# Mutating a minibinder against ribosomal RNA large subunit methyltransferase H

The target is ribosomal RNA large subunit methyltransferase H from Eubacteriales. The site is a β-strand and its neighboring helices, which are rich in lysine and arginine.

Target sequence: MAVTLICVGKLKERFFTDAADEYLKRLRRLMPVTVIELPDEREPAAPSDALNDAVMRREGEKILQRIGAQDHVIAMCIDGKQVTSEGLAKKISSLFTEGKSNLTFIIGGSLGLHNSVIQRANERMSMSEMTFPHQLARVMLLEQLFRAAKINAGERYHK

Starting binder, 75 residues: GKIKVIISPKGKRKVKVSPRGEDIPLIAEPNGAIVVTFYEENITMDDIKIEMEPDIEVIIIDEDGKEKRIKKHHN

Predicted complex (target, then binder):
């Protein structure tokens, strides 16, 4: 099973880049993750709901172009189903056992994911009811993917 | 290793990136580069295959910072 992370926007701080790179390096032996970083859309100077929706829609179109019809897609969003670290590990293991070819996680840009992406997703997942910047959310998800990989391998890390 | 593929088109273009025979089809637009990063044991630049339309620049960067530049010009 191939695992892909689709992100919108760049990591703009070295400490985010270094942290993300570290977890990706640790993952490559256990569960390799391909990262596709898409350019973000320019936010409106005078934002409104309609202008913000247009930004999110254009970002969503780029995301949807990358997703295959058979991909199992998990959209990361605050109103998604919250999971434990063990729950995430079990989800990944179950998808692997079911013979899914591709598992794709999606983190949207600063305005979040357009409904078109949500409608395509097989499920919505949340790491917290708290709100985090999307760059920090990327680092947190990569850490949780590494943690899930350690749980599934039976290796000591998660206590 | 780590292989980073930076895709910078001059217009809306189709690109296919293939690590070890698996295709990643992309539509790249001139408003910013798409960056695809592979983290796999024993992956090298030679494992990456690129199929692209004209007027695209692709830069492949390995873990050591070695770069390979691929351009396809409009005839």
């Amino acid at each position: 099973m191939a695992v892909t992370l689709i992100c919108v926007g760049k990591l703009k701080e070295r400490f985010f880049t270094d942290a993300a790179d570290e977890y990706l390096k640790r993952l490559r032996r256990l569960m390799p993750v391909t990262v596709i970083e898409l350019p973000d859309e320019r936010e409106p100077a005078a934002p409104s709901d309609a202008l913000n929706d247009a930004v999110m829609r254009r970002e969503g179109e780029k995301i949807l172009q990358r997703i295959g019809a058979q991909d199992h897609v998990i959209a990361m969003c605050i109103d998604g189903k919250q999971v434990t670290s063990e729950g995430l590990a079990k989800k990944i293991s179950s998808l692997f056992t079911e013979g899914k070819s591709n598992l794709t996680f999606i983190i949207g840009g600063s305005l979040g994911l357009h409904n078109s992406v949500i409608q395509r997703a097989n499920e919505r997942m949340s790491m917290s009811e708290m709100t985090f910047p999307h760059q920090l959310a990327r680092v947190m998800l990569l850490e949780q993917l590494f943690r899930a990989a350690k749980i599934n391998a039976g290796e000591r890390y998660h206590k | 290793g780590k292989i980073k593929v930076i895709i910078s088109p001059k217009g809306k273009r189709k690109v296919k990136v293939s690590p070890r025979g698996e295709d990643i089809p992309l539509i790249a637009e001139p408003n910013g580069a798409i960056v695809v990063t592979f983290y796999e044991e024993n992956i090298t630049m030679d494992d990456i295959k690129i199929e692209m339309e004209p007027d695209i620049e692709v830069i492949i960067i390995d873990e050591d910072g070695k770069e390979k530049r691929i351009k396809k010009h409009h005839n």

Every structure and outcome here comes from computation, not measurement.

At the start, the binder's fourth strand pairs with the target strand: binder V35 and T37 make backbone hydrogen bonds to target E37 and V35, respectively. Binder I34, V36 and F38 rest against target L38, I36 and T34, while binder Y39 reaches the helix carrying target D21, L24, K25 and R28. The binder's third strand meets target Q65 and R66. Each mutant is made from, and compared with, the best design so far.

## 1. K2T/L26I/G32S

Predicted binding after K2T/L26I/G32S is about unchanged. Binder position 2 trades a salt bridge with target D21 for a hydrogen bond to target R28. I26 leans on target R66 as leucine does, and loop residue S32 makes fuller contact with target P39. Binder Y39 rearranges its contacts, and binder N31 loses its hydrogen bond to target E41. Gains and losses may cancel, and the starting design stays.

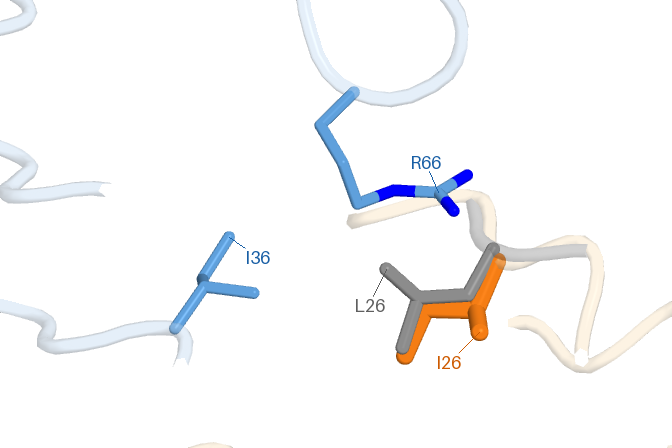
L26I with target I36 and R66, showing the old side chain in gray, the new one in orange and target residues in blue. Only one of the repeated predictions is pictured each time, with dashes for its possible hydrogen bonds; a bond that most other predictions lack is treated as absent in the text.

## 2. V35W

Per the prediction, V35W appears to compromise binding severely. Binder V35 pairs with target E37 through its backbone, and the mutant has no reliable placement on the target. Tryptophan offers the same backbone groups, so the likely problem is its bulk or the loss of valine's strand-favoring β-branch. Valine stays.

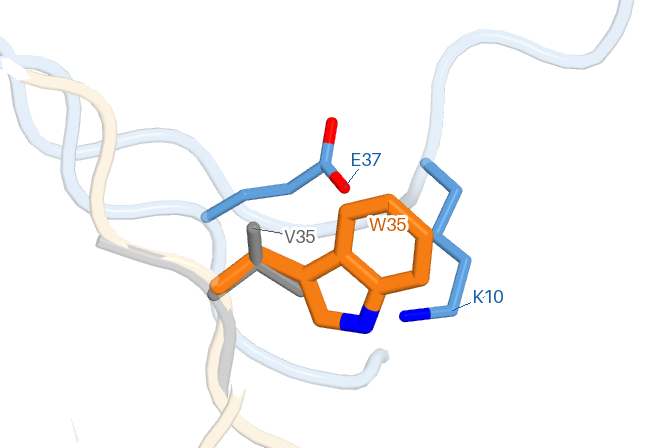
V35W with target K10 and E37.

## 3. G1K/E22K/I27V

With G1K/E22K/I27V, the binder is predicted to hold the target more loosely. K1 loses glycine's faint contact with target R28. In the third strand, K22 hydrogen-bonds to target N102 and V27 still meets target Q65. Binder Y39 and E41 lose their packing against target D21 and R29. No single mutation can be blamed, and none is kept.

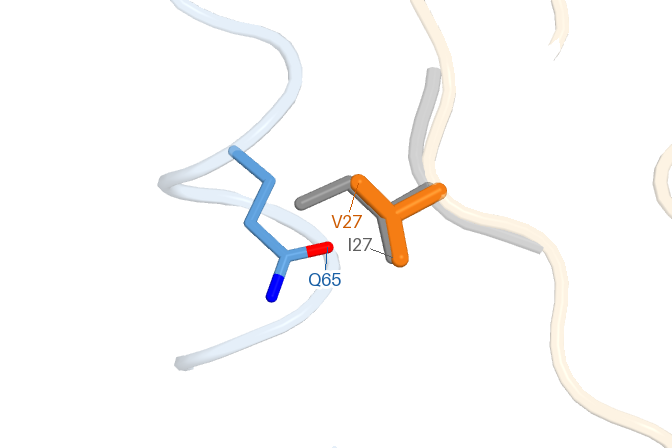
I27V with target Q65.

## 4. K2V/E22D/E29R

Taken as a set, K2V/E22D/E29R appears binding-neutral in the model. Binder V2 lies against target K25 in place of the salt bridge to target D21, suggesting that this bridge is dispensable. D22 finds no lasting partner, R29 only grazes target E61 and Q65, and binder P25 gains a backbone hydrogen bond to target R66. The set is not carried forward.

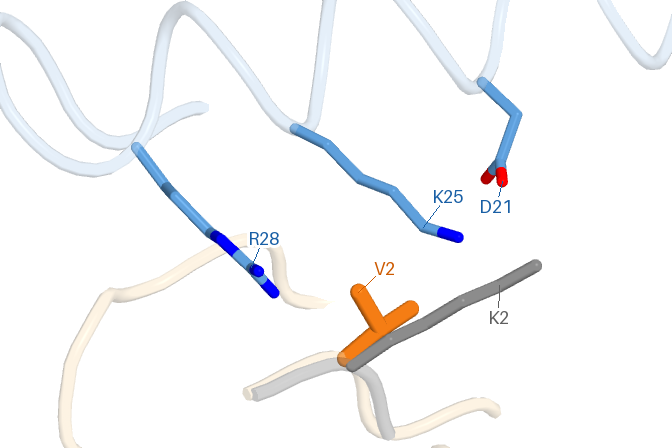
K2V with target D21, K25 and R28.

## 5. L26Y

Computed binding after L26Y is essentially the same. Leucine in the binder's third strand sits against target R66, whereas tyrosine only brushes it. The larger ring seems to add nothing, and the weaker contact seems to cost little. Leucine stays.

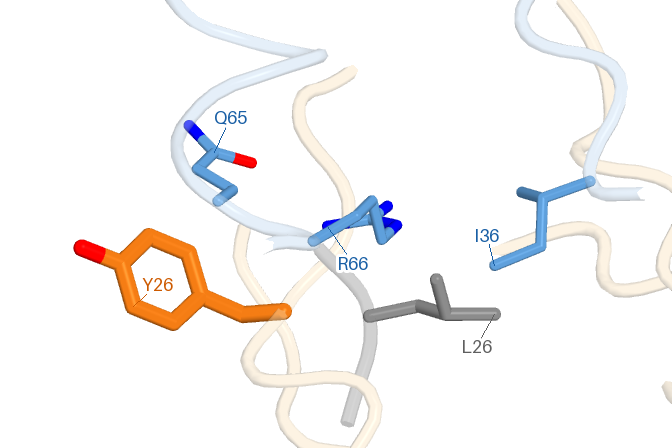
L26Y with target I36, Q65 and R66.

## 6. F38N

According to the model, F38N appears to damage binding badly. Binder F38 covers target T34 from the pairing strand, and with asparagine the complex cannot be modelled with confidence. A small polar side chain buries less surface and is a poorer strand former, either of which could explain the loss. The mutation is dropped.

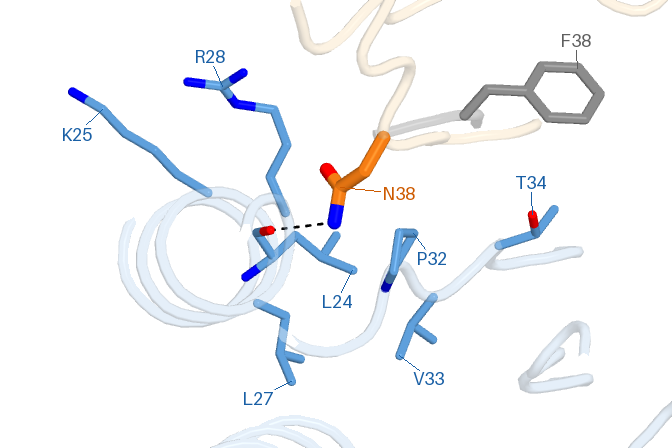
F38N with target L24, K25, L27, R28, P32, V33 and T34.

## 7. P25D

With P25D, the binder is predicted to bind more tightly. This third-strand position only skims target Q65 and R66, before and after. The new contacts are elsewhere: binder Y39 pairs its backbone with target V33, binder G1 makes a backbone hydrogen bond to target R28, and binder E63 adds a salt bridge to target K25. Y39 gives up its packing against target D21.

Removing proline may let the strand settle, and a negative charge may suit the basic surroundings. This becomes the best design so far.

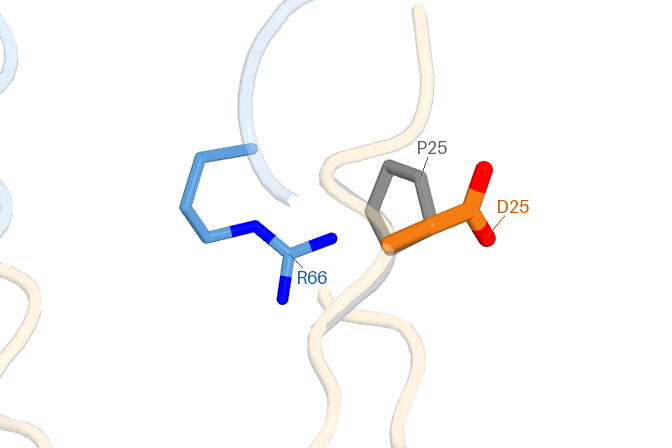
P25D with target R66.

## 8. P19K/D25P/E40D

Taken together, P19K/D25P/E40D appears to strongly disfavor predicted binding, and no trustworthy bound arrangement emerges. D25P undoes the previous gain, but the starting design docks with that proline, so the other mutations probably contribute. E40D shortens a pairing-strand side chain that rests on target P32, while P19K adds charge at a second-strand position with no stable target contact. All three are discarded.

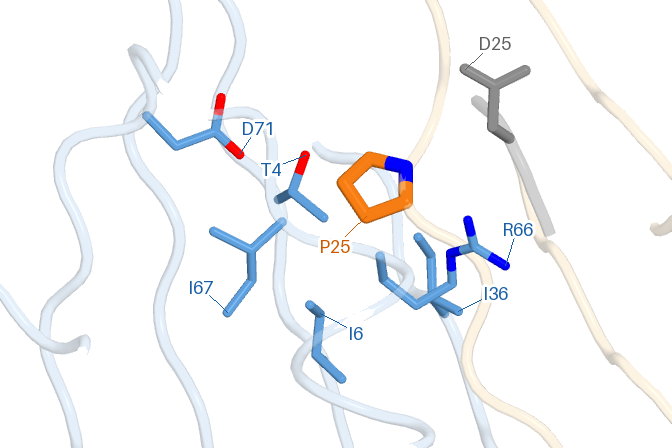
D25P, with the mutant laid onto the earlier design's pose, beside target T4, I6, I36, R66, I67 and D71.

## 9. I56T

Predicted binding after I56T is improved. Neither residue at this sixth-strand position keeps contact with the target. Binder E29 and N31 now settle against target K62 and P39, while binder I27 eases off target Q65. The effect seems indirect, and the contacts don't reveal how a smaller, polar side chain causes it. The best design so far now carries P25D/I56T.

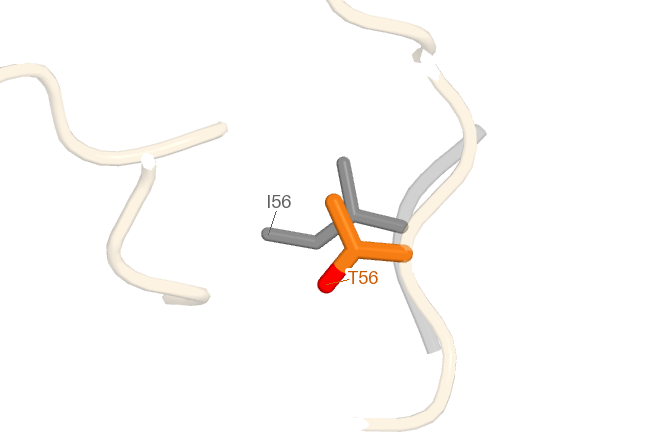
I56T, with no target residue close enough to draw.

## 10. E29A/F38W/E41A

Per the calculation, E29A/F38W/E41A appears to weaken binding greatly. The alanines remove the contacts that binder loop residues E29 and E41 make with target K62 and R29. W38 still covers target T34, but neighboring Y39 loses its hydrogen bonds to target D21 and V33, and binder N31 leaves target P39. Losing acids near basic residues could hurt, as could an oversized ring in the strand. The mutant cannot separate these causes and is dropped.

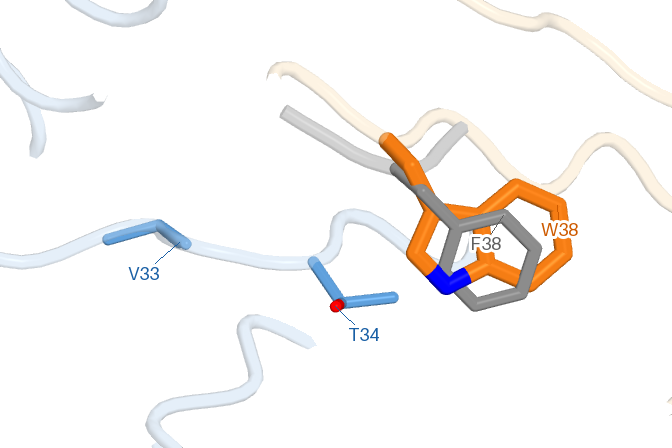
F38W with target V33 and T34.

## 11. E22K

With E22K alone, the binder is expected to bind far more loosely. Binder E22 has no regular target partner, while lysine hydrogen-bonds to target N102. Binder I24 and I27 gain packing against target R66 and Q65, but binder E29 and N31 leave target K62 and P39, and binder Y39 loses its backbone pairing with target V33. In this background, the new bond may accompany a less favorable seating of the binder. The mutant is set aside.

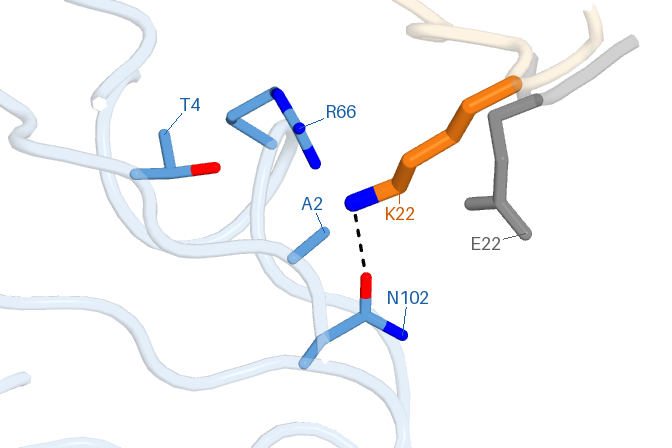
E22K with target A2, T4, R66 and N102.

## 12. V36L

Taken on its own, V36L appears to sharply disfavor modelled binding. Leucine still touches target I36, yet binder E29 and N31 lose target K62 and P39, and binder Y39 loses its hydrogen bond to target D21. Binder I27 regains target Q65. The middle of the pairing strand probably fits a short, β-branched residue so closely that an extra carbon disturbs both ends. Valine stays.

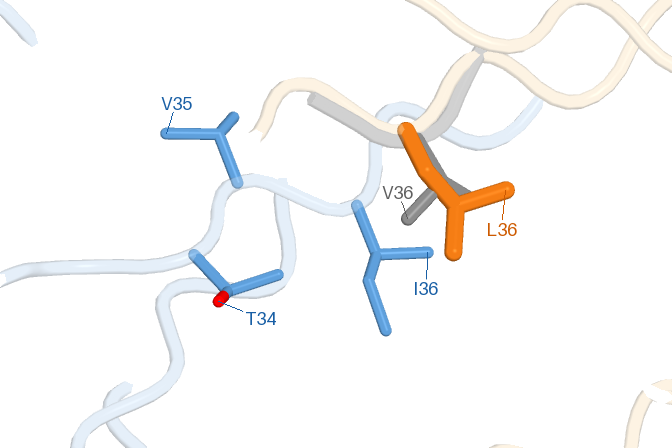
V36L with target T34, V35 and I36.

## 13. E41Q

Binding after E41Q is predicted to stay about level. Binder E41 lies against target R29, while glutamine makes only glancing contact with target R28 and R29. The negative charge at this loop position seems to matter little. The best design so far is unchanged.

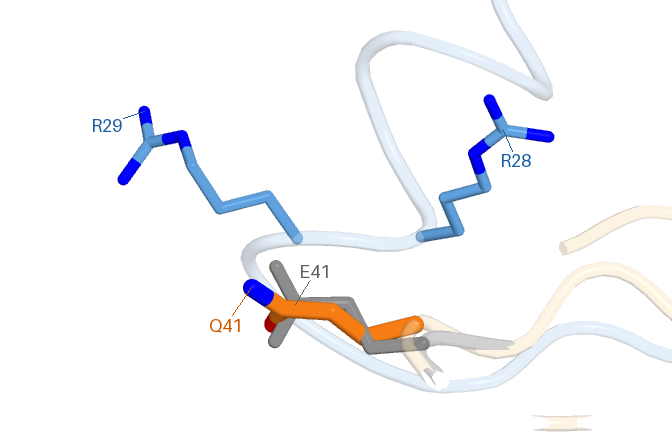
E41Q with target R28 and R29.

## 14. E63K

In the model, E63K appears to compromise binding. Binder loop residue E63 forms salt bridges with target K25 and R28, and lysine holds no target contact. Packing also shifts elsewhere, with binder E29 and N31 leaving target K62 and P39. Turning attraction into repulsion beside a basic helix is the likely cause. Glutamate stays.

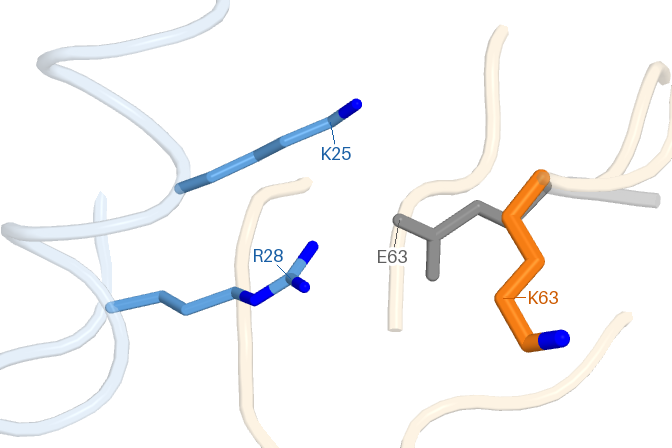
E63K with target K25 and R28.

## 15. P19A/E22K/E29D

With P19A/E22K/E29D, the binder is computed to bind more tightly. Binder D29 keeps the packing against target K62, adds a salt bridge to it and touches target P39, which binder N31 releases. K22 hydrogen-bonds to target T4 and T34, and binder I24 meets target I36. Position 19 still has no lasting target contact.

E22K alone is strongly unfavorable in the prediction, with the lysine reaching target N102 instead. Its value therefore seems to depend on the accompanying mutations, though none can be credited individually. All three join the best design so far.

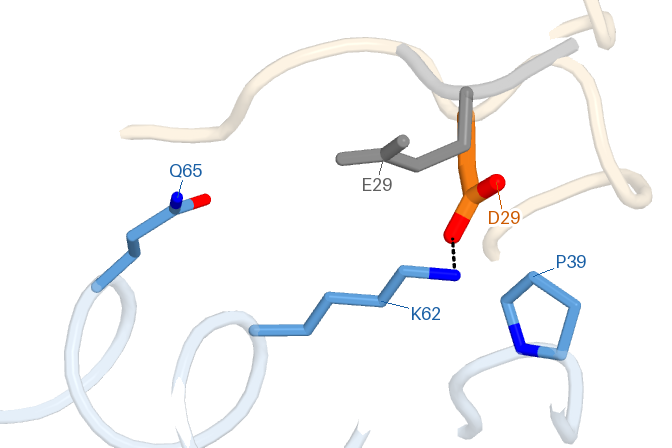
E29D with target P39, K62 and Q65.

## 16. I27N

By itself, I27N appears neutral for predicted binding. Binder I27 has only slight contact with target Q65 and R66, whereas asparagine hydrogen-bonds to Q65 and makes a backbone hydrogen bond with R66. Such bonds may merely replace ones to water. Isoleucine stays.

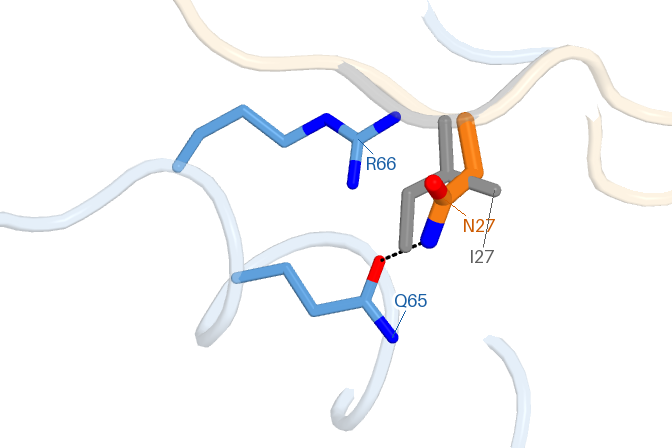
I27N with target Q65 and R66.

## 17. G1K/K22L/Y39R

Predicted binding after G1K/K22L/Y39R is greatly reduced, with no dependable docking. Arginine replaces a tyrosine that nestles against target L24 and K25 and hydrogen-bonds to target D21, bringing positive charge to a mostly basic helix. G1K adds more where glycine bonds to target R28, and leucine cannot reproduce K22's hydrogen bonds to target T4 and T34. Any of these could contribute, and none is kept.

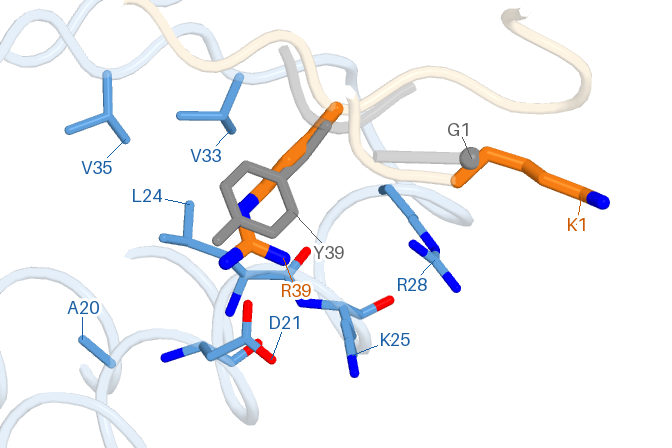
Y39R and G1K, with the mutant laid onto the earlier design's pose, beside target residues including D21, L24, K25, R28 and V33.

## The resulting design

The overall best is mutant 15, which carries P19A/E22K/P25D/E29D/I56T. It is predicted to bind far better than the starting design, and its interface is modelled with confidence.

Final sequence: GKIKVIISPKGKRKVKVSARGKDIDLIADPNGAIVVTFYEENITMDDIKIEMEPDTEVIIIDEDGKEKRIKKHHN

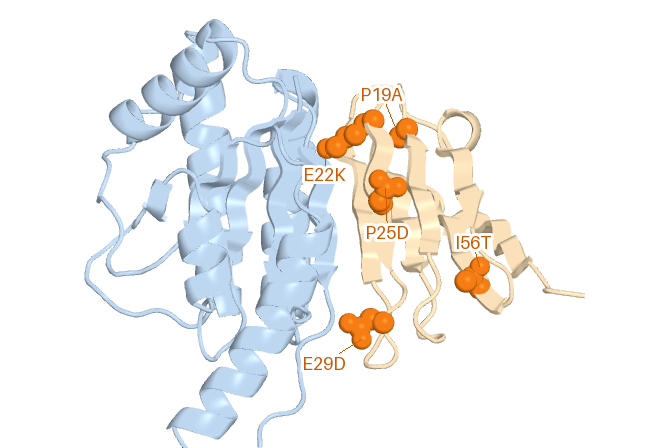
The whole final complex, with the target in pale blue, the binder in pale orange and side chains that differ from the start as orange spheres.

## What this target wants from a binder

The predictions favor a binder strand, positions 34 to 40, whose backbone pairs with target V33, V35 and E37. They prefer compact, β-branched residues at binder 35 and 36 and phenylalanine at 38. The best design also keeps Y39 against the target helix and E40 against target P32, although mutations at those two come only in combination.

Around that strand, acidic residues suit the basic target surface: binder E63 pairs with target K25 and R28, binder D29 pairs with target K62, and aspartate beats proline at binder 25. Threonine at binder 56 seems to help indirectly. Lysine at binder 22 is favored only alongside A19 and D29, where it reaches target T4 and T34. Binder positions 2, 26 and 27 tolerate some variation, and 41 accepts glutamine.

The predictions argue against enlarging the pairing strand's valines, replacing F38 with a small polar residue, or putting positive charge at binder 63. They also caution against judging a mutation by one new hydrogen bond, since the rest of the interface can shift with it.